Client: The target is a peptidase inhibitor family I36 protein from an unclassified Kitasatospora, possibly a single domain: MTFLSRRSLGLGLAAAAAAIAIMGPGTIASASTSSPASSSAGNAWVQQQIKDQLKRLPGGVVNGNSIHYASGDVTLTYVPKAGPGTVAPHAAFNCPDHNLCLYTDTYFAYGYLAFTTGSEWCPGDPNHGMGATIPTQQYGLMGKIRSVYNAGPYYVRGYNWHTNWGSVVYDIYYNLNPNGDFNTQTNPVADYIQTCSSTGQFTAK

The starting design is a 69-residue minibinder: MTRVRLVFEIDGHEDEPEMLLATGLVASYLASPQIVDHNGRLIEMEVSRVEEDEDGNLTAYLRIARYLN

Structure prediction before any mutation:
Amino acid sequence: MTFLSRRSLGLGLAAAAAAIAIMGPGTIASASTSSPASSSAGNAWVQQQIKDQLKRLPGGVVNGNSIHYASGDVTLTYVPKAGPGTVAPHAAFNCPDHNLCLYTDTYFAYGYLAFTTGSEWCPGDPNHGMGATIPTQQYGLMGKIRSVYNAGPYYVRGYNWHTNWGSVVYDIYYNLNPNGDFNTQTNPVADYIQTCSSTGQFTAK
Amino acid sequence: MTRVRLVFEIDGHEDEPEMLLATGLVASYLASPQIVDHNGRLIEMEVSRVEEDEDGNLTAYLRIARYLN
Repeated sequence: MTFLSRRSLGLGLAAAAAAIAIMGPGTIASASTSSPASSSAGNAWVQQQIKDQLKRLPGGVVNGNSIHYASGDVTLTYVPKAGPGTVAPHAAFNCPDHNLCLYTDTYFAYGYLAFTTGSEWCPGDPNHGMGATIPTQQYGLMGKIRSVYNAGPYYVRGYNWHTNWGSVVYDIYYNLNPNGDFNTQTNPVADYIQTCSSTGQFTAK
Repeated sequence: MTRVRLVFEIDGHEDEPEMLLATGLVASYLASPQIVDHNGRLIEMEVSRVEEDEDGNLTAYLRIARYLN
């Protein structure tokens, strides 16, 4: 008589709870990813970078550690630093053919930006006369690009600019042929990248 | 491709950098905060207005948002 219309509701909820607990895919997924458990801080760092980048520039499509933007065919890949005494990740030689790759550490290491040089940046006229400029601020890379690998078919020039009392001064840091590379540990670093020159001449900034 | 000139709305307007951008990147670039080394001072600037000429070249006018250390 006092028994337990409340218990009947509890049984229904218990069945749902048991299904949730058994389905706890986090437990199974955690076991599957236990090898990368030593990189849990690295995974958190990657997720924070992705969040910050999508806030900075909406419209990227996330896939694992990467964001792809259809505009310009640009991919940002976030590679967390290895712990002390470990070797930098394999990213150094992971620049796809026909891409320009900009890295946030020397020797082609850690997070990088790759884009396809036959895309919106170089829309089939490699001598637009100007050498199309890629500003890096919309990717959060200003002051951060330490190395460059040019796997594309065009020359690539890195520069900055500043004003000096009534004039604009352009500082050219490198001009790379196809398959050329650049590394620096000094500041400032190039924040503007030009490409799409088949000759290495750049007539505009 | 779109030619973009940046003009700083600071006392005594100066000629500023000119860039040839992929047209699809213009809007996102101009919407981004502009970090500028202006006469040895780092300044964050933002676009206040944009003008287009008859050839489709853009002039973006930038104002100081804040000084950076």

Where do they meet?

Consultant: The binder's second strand hydrogen-bonds to the backbone of target T133, and its third strand and the following loop to that of target T163. Nonpolar side chains cover the target's W121, P135, W161, V168 and Y192. All structures and outcomes here are computed and would need experimental confirmation.

Client: Each step makes swaps in the best binder so far, the incumbent. What is the expected effect of P17→S, M19→T, L21→H and I35→L?

Consultant: They are expected to diminish binding greatly, and no reliable pose emerges. Binder P17 rests on target W161 and V168, M19 on T133 and Y192, L21 on T133 and P135, and I35 on M142. The more polar replacements may cover these surfaces poorly.

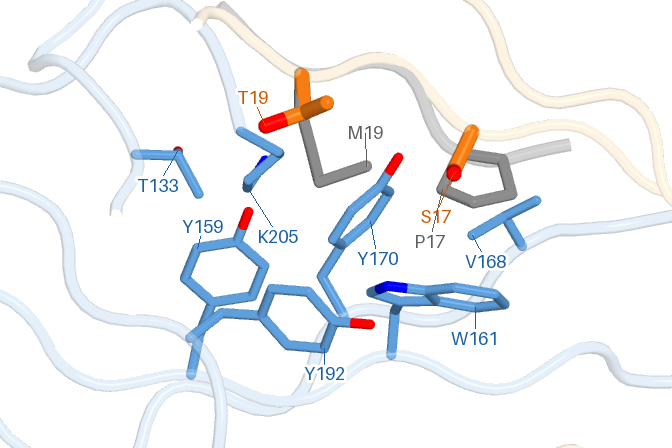
M19→T and P17→S overlaid on the earlier pose near target T133, W161, V168 and Y192, with old side chains gray, new ones orange and target residues blue. Dashes in these pictures mark polar contacts in a single prediction; the discussion ignores those that don't recur across predictions.

Client: Does binding get worse or better with L20→W, G24→P and S32→P?

Consultant: Much worse, most likely, with the placement uncertain. Binder L20 lies against target M130 and pairs with T133's backbone, while G24 and S32 only graze the target. Tryptophan adds bulk, and proline could distort the helix at 24.

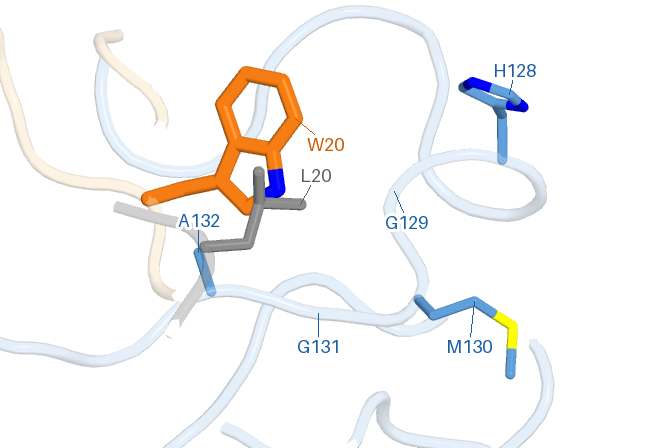
L20→W beside target M130, G131 and A132.

Client: How does E16→D, E18→R and V36→T compare with the incumbent?

Consultant: It falls far short in predicted affinity and finds no dependable pose. Binder E16 is peripheral, and E18 bonds to target Y170 through its backbone. Threonine at 36 puts a hydroxyl where valine meets target W161, a possible cost.

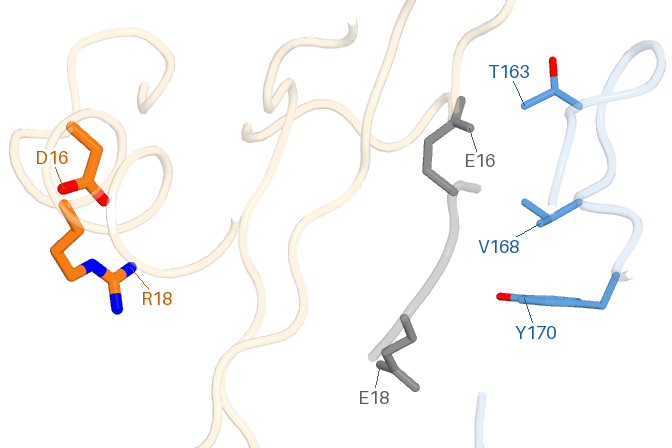
E18→R and E16→D overlaid on the earlier pose near target T163, V168 and Y170.

Client: How should L21→M, I35→A and V36→A rank?

Consultant: Far below the incumbent in predicted binding, with no trustworthy placement. The alanines probably leave gaps over target M142 and W161, while flexible methionine replaces the leucine against T133 and P135.

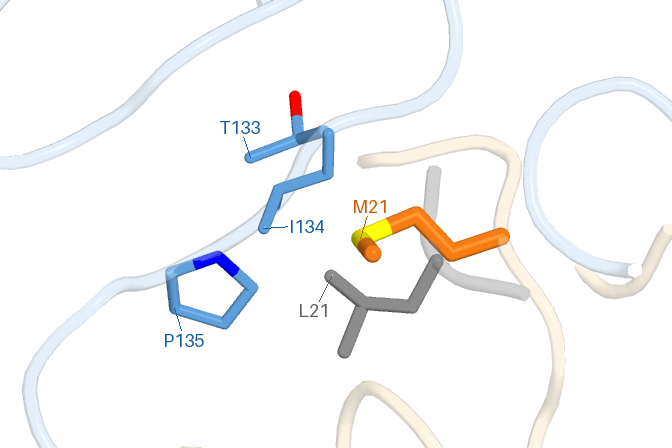
L21→M overlaid on the earlier pose near target T133, I134 and P135.

Client: What should E14→L, L20→R and L25→I do?

Consultant: They are expected to weaken binding sharply, leaving the pose unresolved. In the incumbent these positions meet target G166, M130 and W121, respectively. Arginine brings charge to a nonpolar contact, and isoleucine suits a helix less well than leucine, so either could contribute.

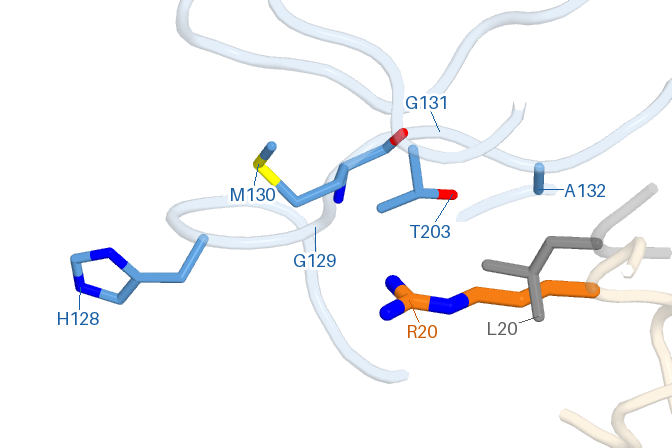
L20→R beside target H128, M130 and T203.

Client: Worse or better with F8→L, E16→D and E18→Q?

Consultant: Much worse, most likely, and the model cannot place it reliably. Binder F8 lays its ring against target W161 and T163, an area leucine may fail to cover. The other swaps alter side chains with little direct contact.

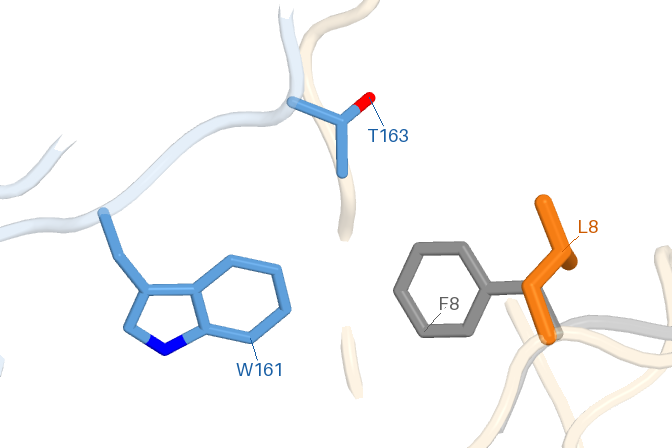
F8→L overlaid on the earlier pose near target W161 and T163.

Client: How does D15→F with A22→I compare?

Consultant: It falls well short in predicted affinity, without a convincing pose. Binder D15 just brushes target V168, and A22 sits on W121. Both swaps add nonpolar bulk, but the contacts don't explain the drop.

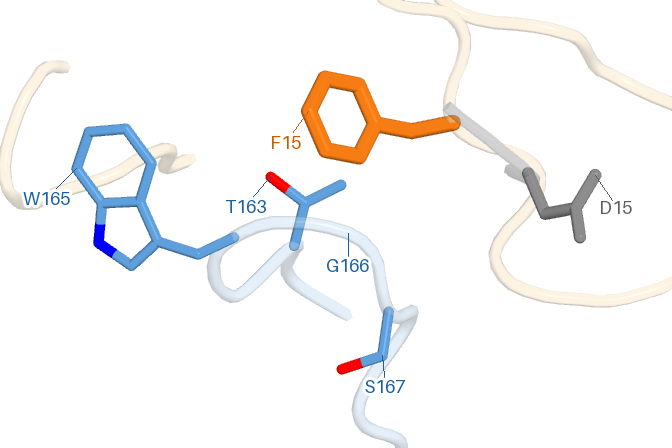
D15→F overlaid on the earlier pose near target T163, W165, G166 and S167.

Client: Where do M1→L, E14→A and Y29→D rank?

Consultant: Far below the incumbent in modelled binding, with the pose in doubt. Binder M1 meets target P123 and A132, and E14 meets G166. Y29 spans target P135, Q137 and Y192, so trading its ring for a short, charged side chain is a plausible cause.

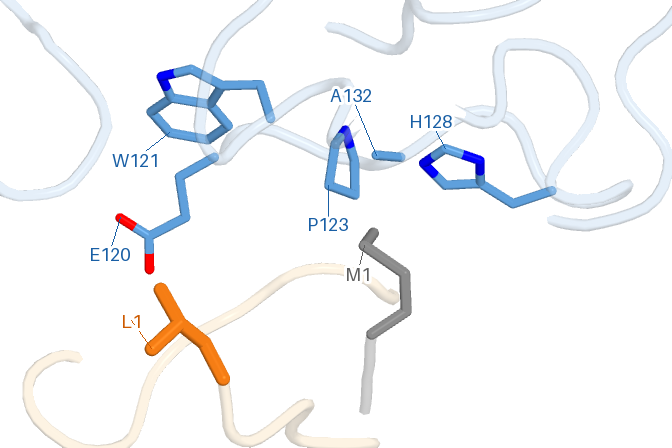
M1→L overlaid on the earlier pose near target W121, P123 and A132.

Client: What is the expected effect of A22→I with N39→D?

Consultant: A large loss of binding is expected, and no firm pose appears. Position 22 grows against target W121. Binder N39 hydrogen-bonds to target T163 and the W165 backbone, and aspartate lacks its side-chain donor, though this step cannot separate the swaps.

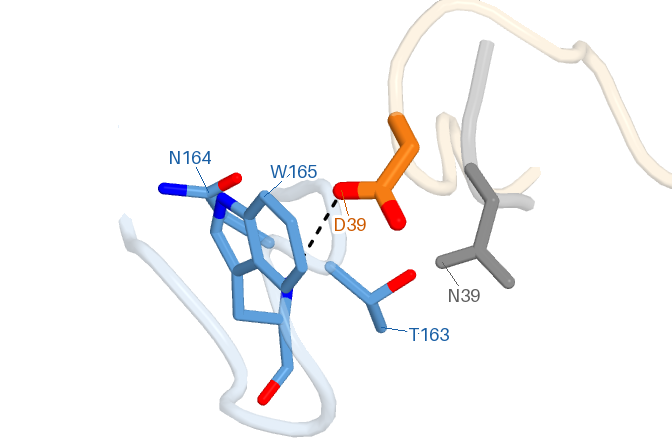
N39→D beside target T163, N164 and W165.

Client: Is binding worse or better with A22→N and Q34→R?

Consultant: Much worse, most likely, with no settled placement. Asparagine puts a polar amide against target W121, which may prefer a nonpolar partner. Binder Q34 only skims target Q137, so arginine's part is unclear.

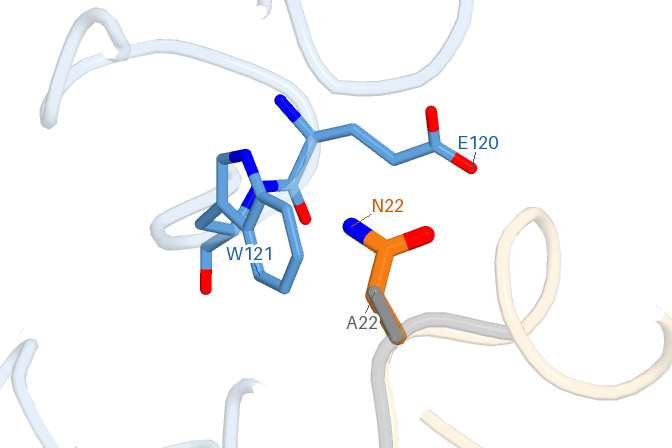
A22→N overlaid on the earlier pose near target E120 and W121.

Client: How does P17→V with N39→D compare?

Consultant: It outperforms the incumbent in predicted affinity and replaces it. Binder V17 keeps proline's contacts with target W161 and V168. D39 retains the backbone pairing with target T163 and rests against N164 and W165, but its other hydrogen bonds go, as does binder I35's contact with target M142. Valine suits a strand better than proline, which may explain the gain, though neither swap is isolated.

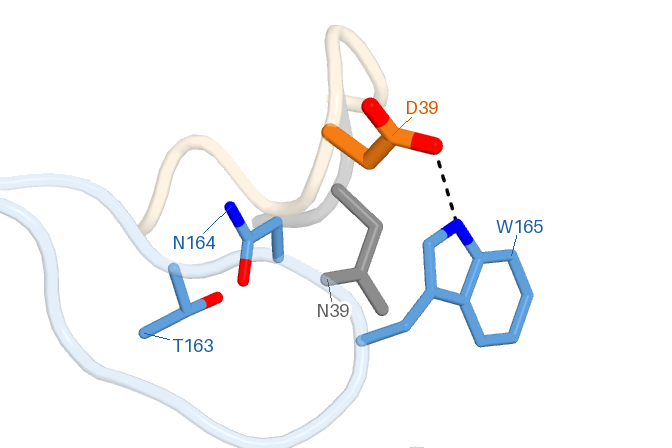
N39→D with target T163, N164 and W165.

Client: How should D15→F, A22→I and I35→L rank?

Consultant: Above the incumbent in predicted binding, so all are carried forward. Where binder D15 now meets target S167 and V168, phenylalanine also covers T163 and G166. I22 stays on target W121, and L35 restores the M142 contact. Broader nonpolar packing probably helps. The swaps at 15 and 22 fare badly as a pair on the starting design, so their value seems to depend on L35, the previous step, or both.

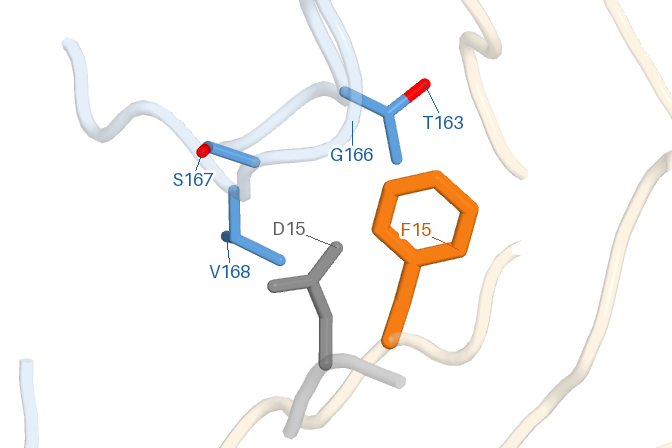
D15→F beside target T163, G166, S167 and V168.

Client: What should H13→Q, L20→N, S32→Q and I43→V do?

Consultant: They are expected to enhance binding, and this becomes the incumbent. Binder Q32 packs against target Q138, where serine only grazes Q137, and N20 preserves the backbone pairing with T133. Q13 brushes target W165 and G166, while V43 makes no steady contact. Binder L25 gains target S71, and D37 loses a backbone hydrogen bond to T163. Glutamine's longer reach at 32 may help, but the credit is shared.

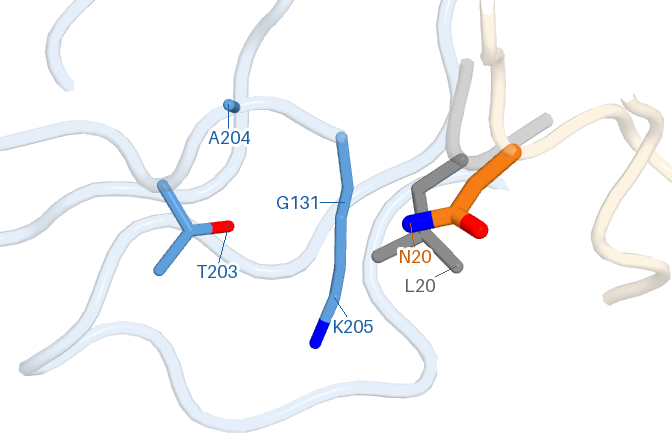
L20→N near target G131, T203, A204 and K205.

Client: Worse or better with I22→R, Q32→H, P33→S and H38→N?

Consultant: Much worse, most likely, and the pose becomes unreliable. Binder I22 lies on target E120 and W121, Q32 meets Q138, P33's backbone bonds to Q137, and H38 bonds to T163. Losing nonpolar packing, loop rigidity or histidine's reach could each matter.

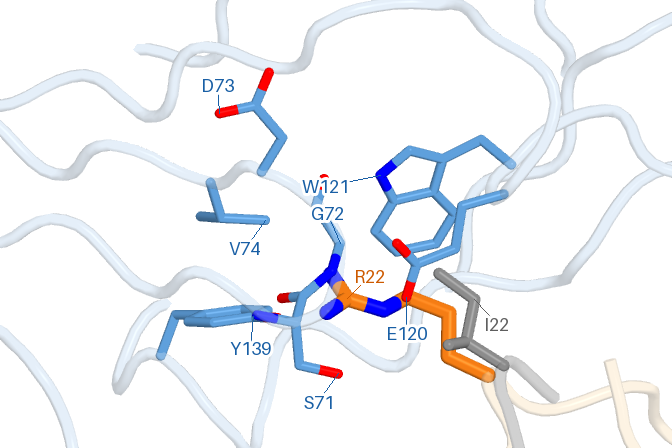
I22→R overlaid on the earlier pose near target E120, W121 and Y139.

Client: How does R3→S, L25→Y, Y29→T and H38→S compare?

Consultant: It falls far short in predicted affinity, with no credible placement. Serine at 3 removes a like charge near target K205, but any benefit is hidden. Tyrosine may crowd target S71, threonine covers less of P135 and Q138, and serine at 38 may not reach T163.

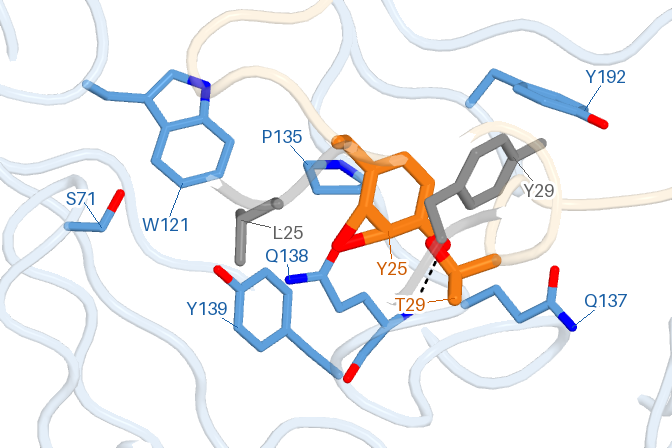
L25→Y and Y29→T near target S71, W121, P135 and Q138.

Client: Where does L25→R with H38→L rank?

Consultant: Far below the incumbent in predicted binding, and the pose shifts. Binder R25 leaves target S71 for target L57 and P58, hydrogen-bonding to P58 and Q138. L38 touches target T163 but cannot make histidine's hydrogen bond. Binder M1 loses target G131 and A132, and F15 loses T163. The new contacts, including binder I10 on target W161, apparently don't compensate.

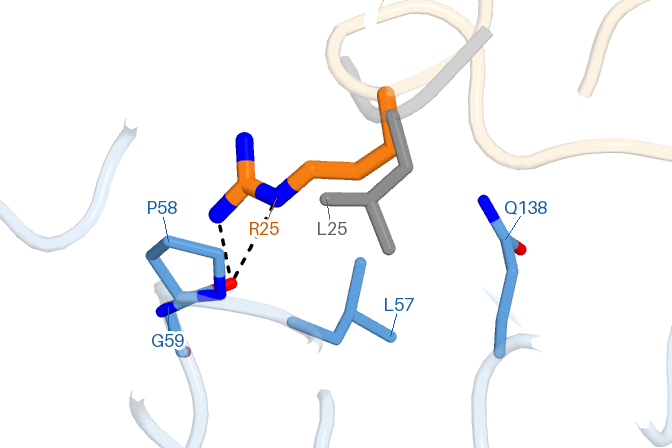
L25→R near target L57, P58 and Q138, with the old binder laid onto the new pose.

Client: What is the expected effect of F8→Y, E16→D and M19→I?

Consultant: Binding is expected to drop steeply, again with a shifted pose. Binder Y8 keeps target W161 but loses T163, and D16 stays peripheral. I19 merely grazes target T133 and Y159, whereas methionine packs on T133 and Y192, suggesting that length matters there. Binder M1, L21 and L25 also lose target G131, P135 and S71, respectively.

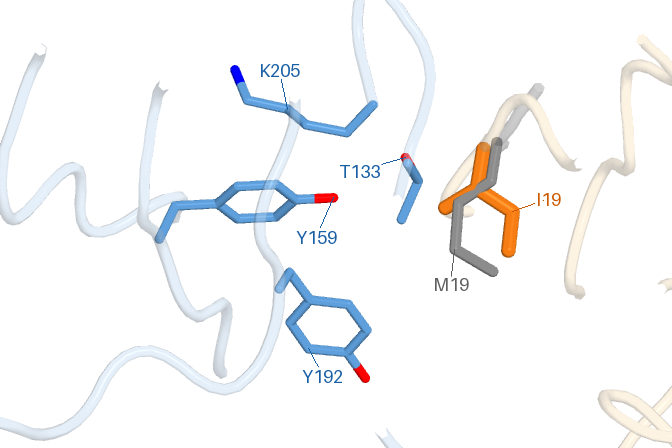
M19→I beside target T133, Y159 and Y192.

Client: Which design is best overall?

Consultant: The one carrying H13→Q, D15→F, P17→V, L20→N, A22→I, S32→Q, I35→L, N39→D and I43→V. It is predicted to bind far better than the start, with a confidently modelled interface: MTRVRLVFEIDGQEFEVEMNLITGLVASYLAQPQLVDHDGRLVEMEVSRVEEDEDGNLTAYLRIARYLN

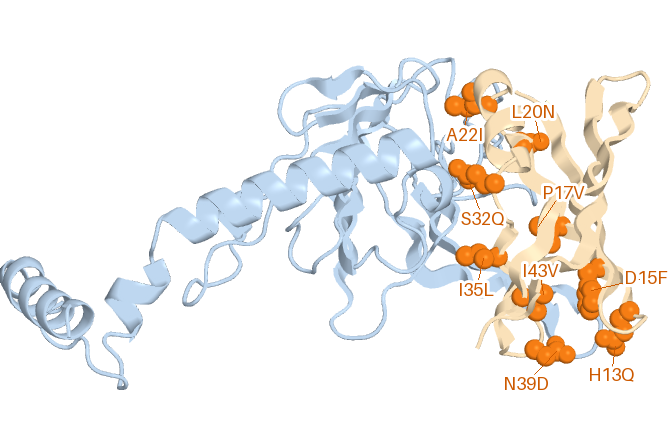
The whole final complex, with the target pale blue, the binder pale orange and side chains that differ from the start as orange spheres.

Client: So what does this target want from a binder?

Consultant: The predictions favor backbone pairing from binder position 20 to target T133, and from 37 and 39 to target T163. H38 also hydrogen-bonds to T163, and in the final model D39 adds bonds to T163 and the N164 and W165 backbone.

Around these, they favor nonpolar cover: binder F8, V17 and V36 on target W161, F15 across T163 and G166 to V168, a long M19 reaching Y192, L21 and Y29 on P135, I22 on W121, and L35 on M142. Polar side chains fit at binder positions 20 and 32.

They disfavor combinations that shrink those nonpolar side chains or make them polar, put tryptophan or arginine at 20, or replace L25 or H38. Every step changes several residues, so these preferences are inferences, and a swap that fares badly in one setting can suit another.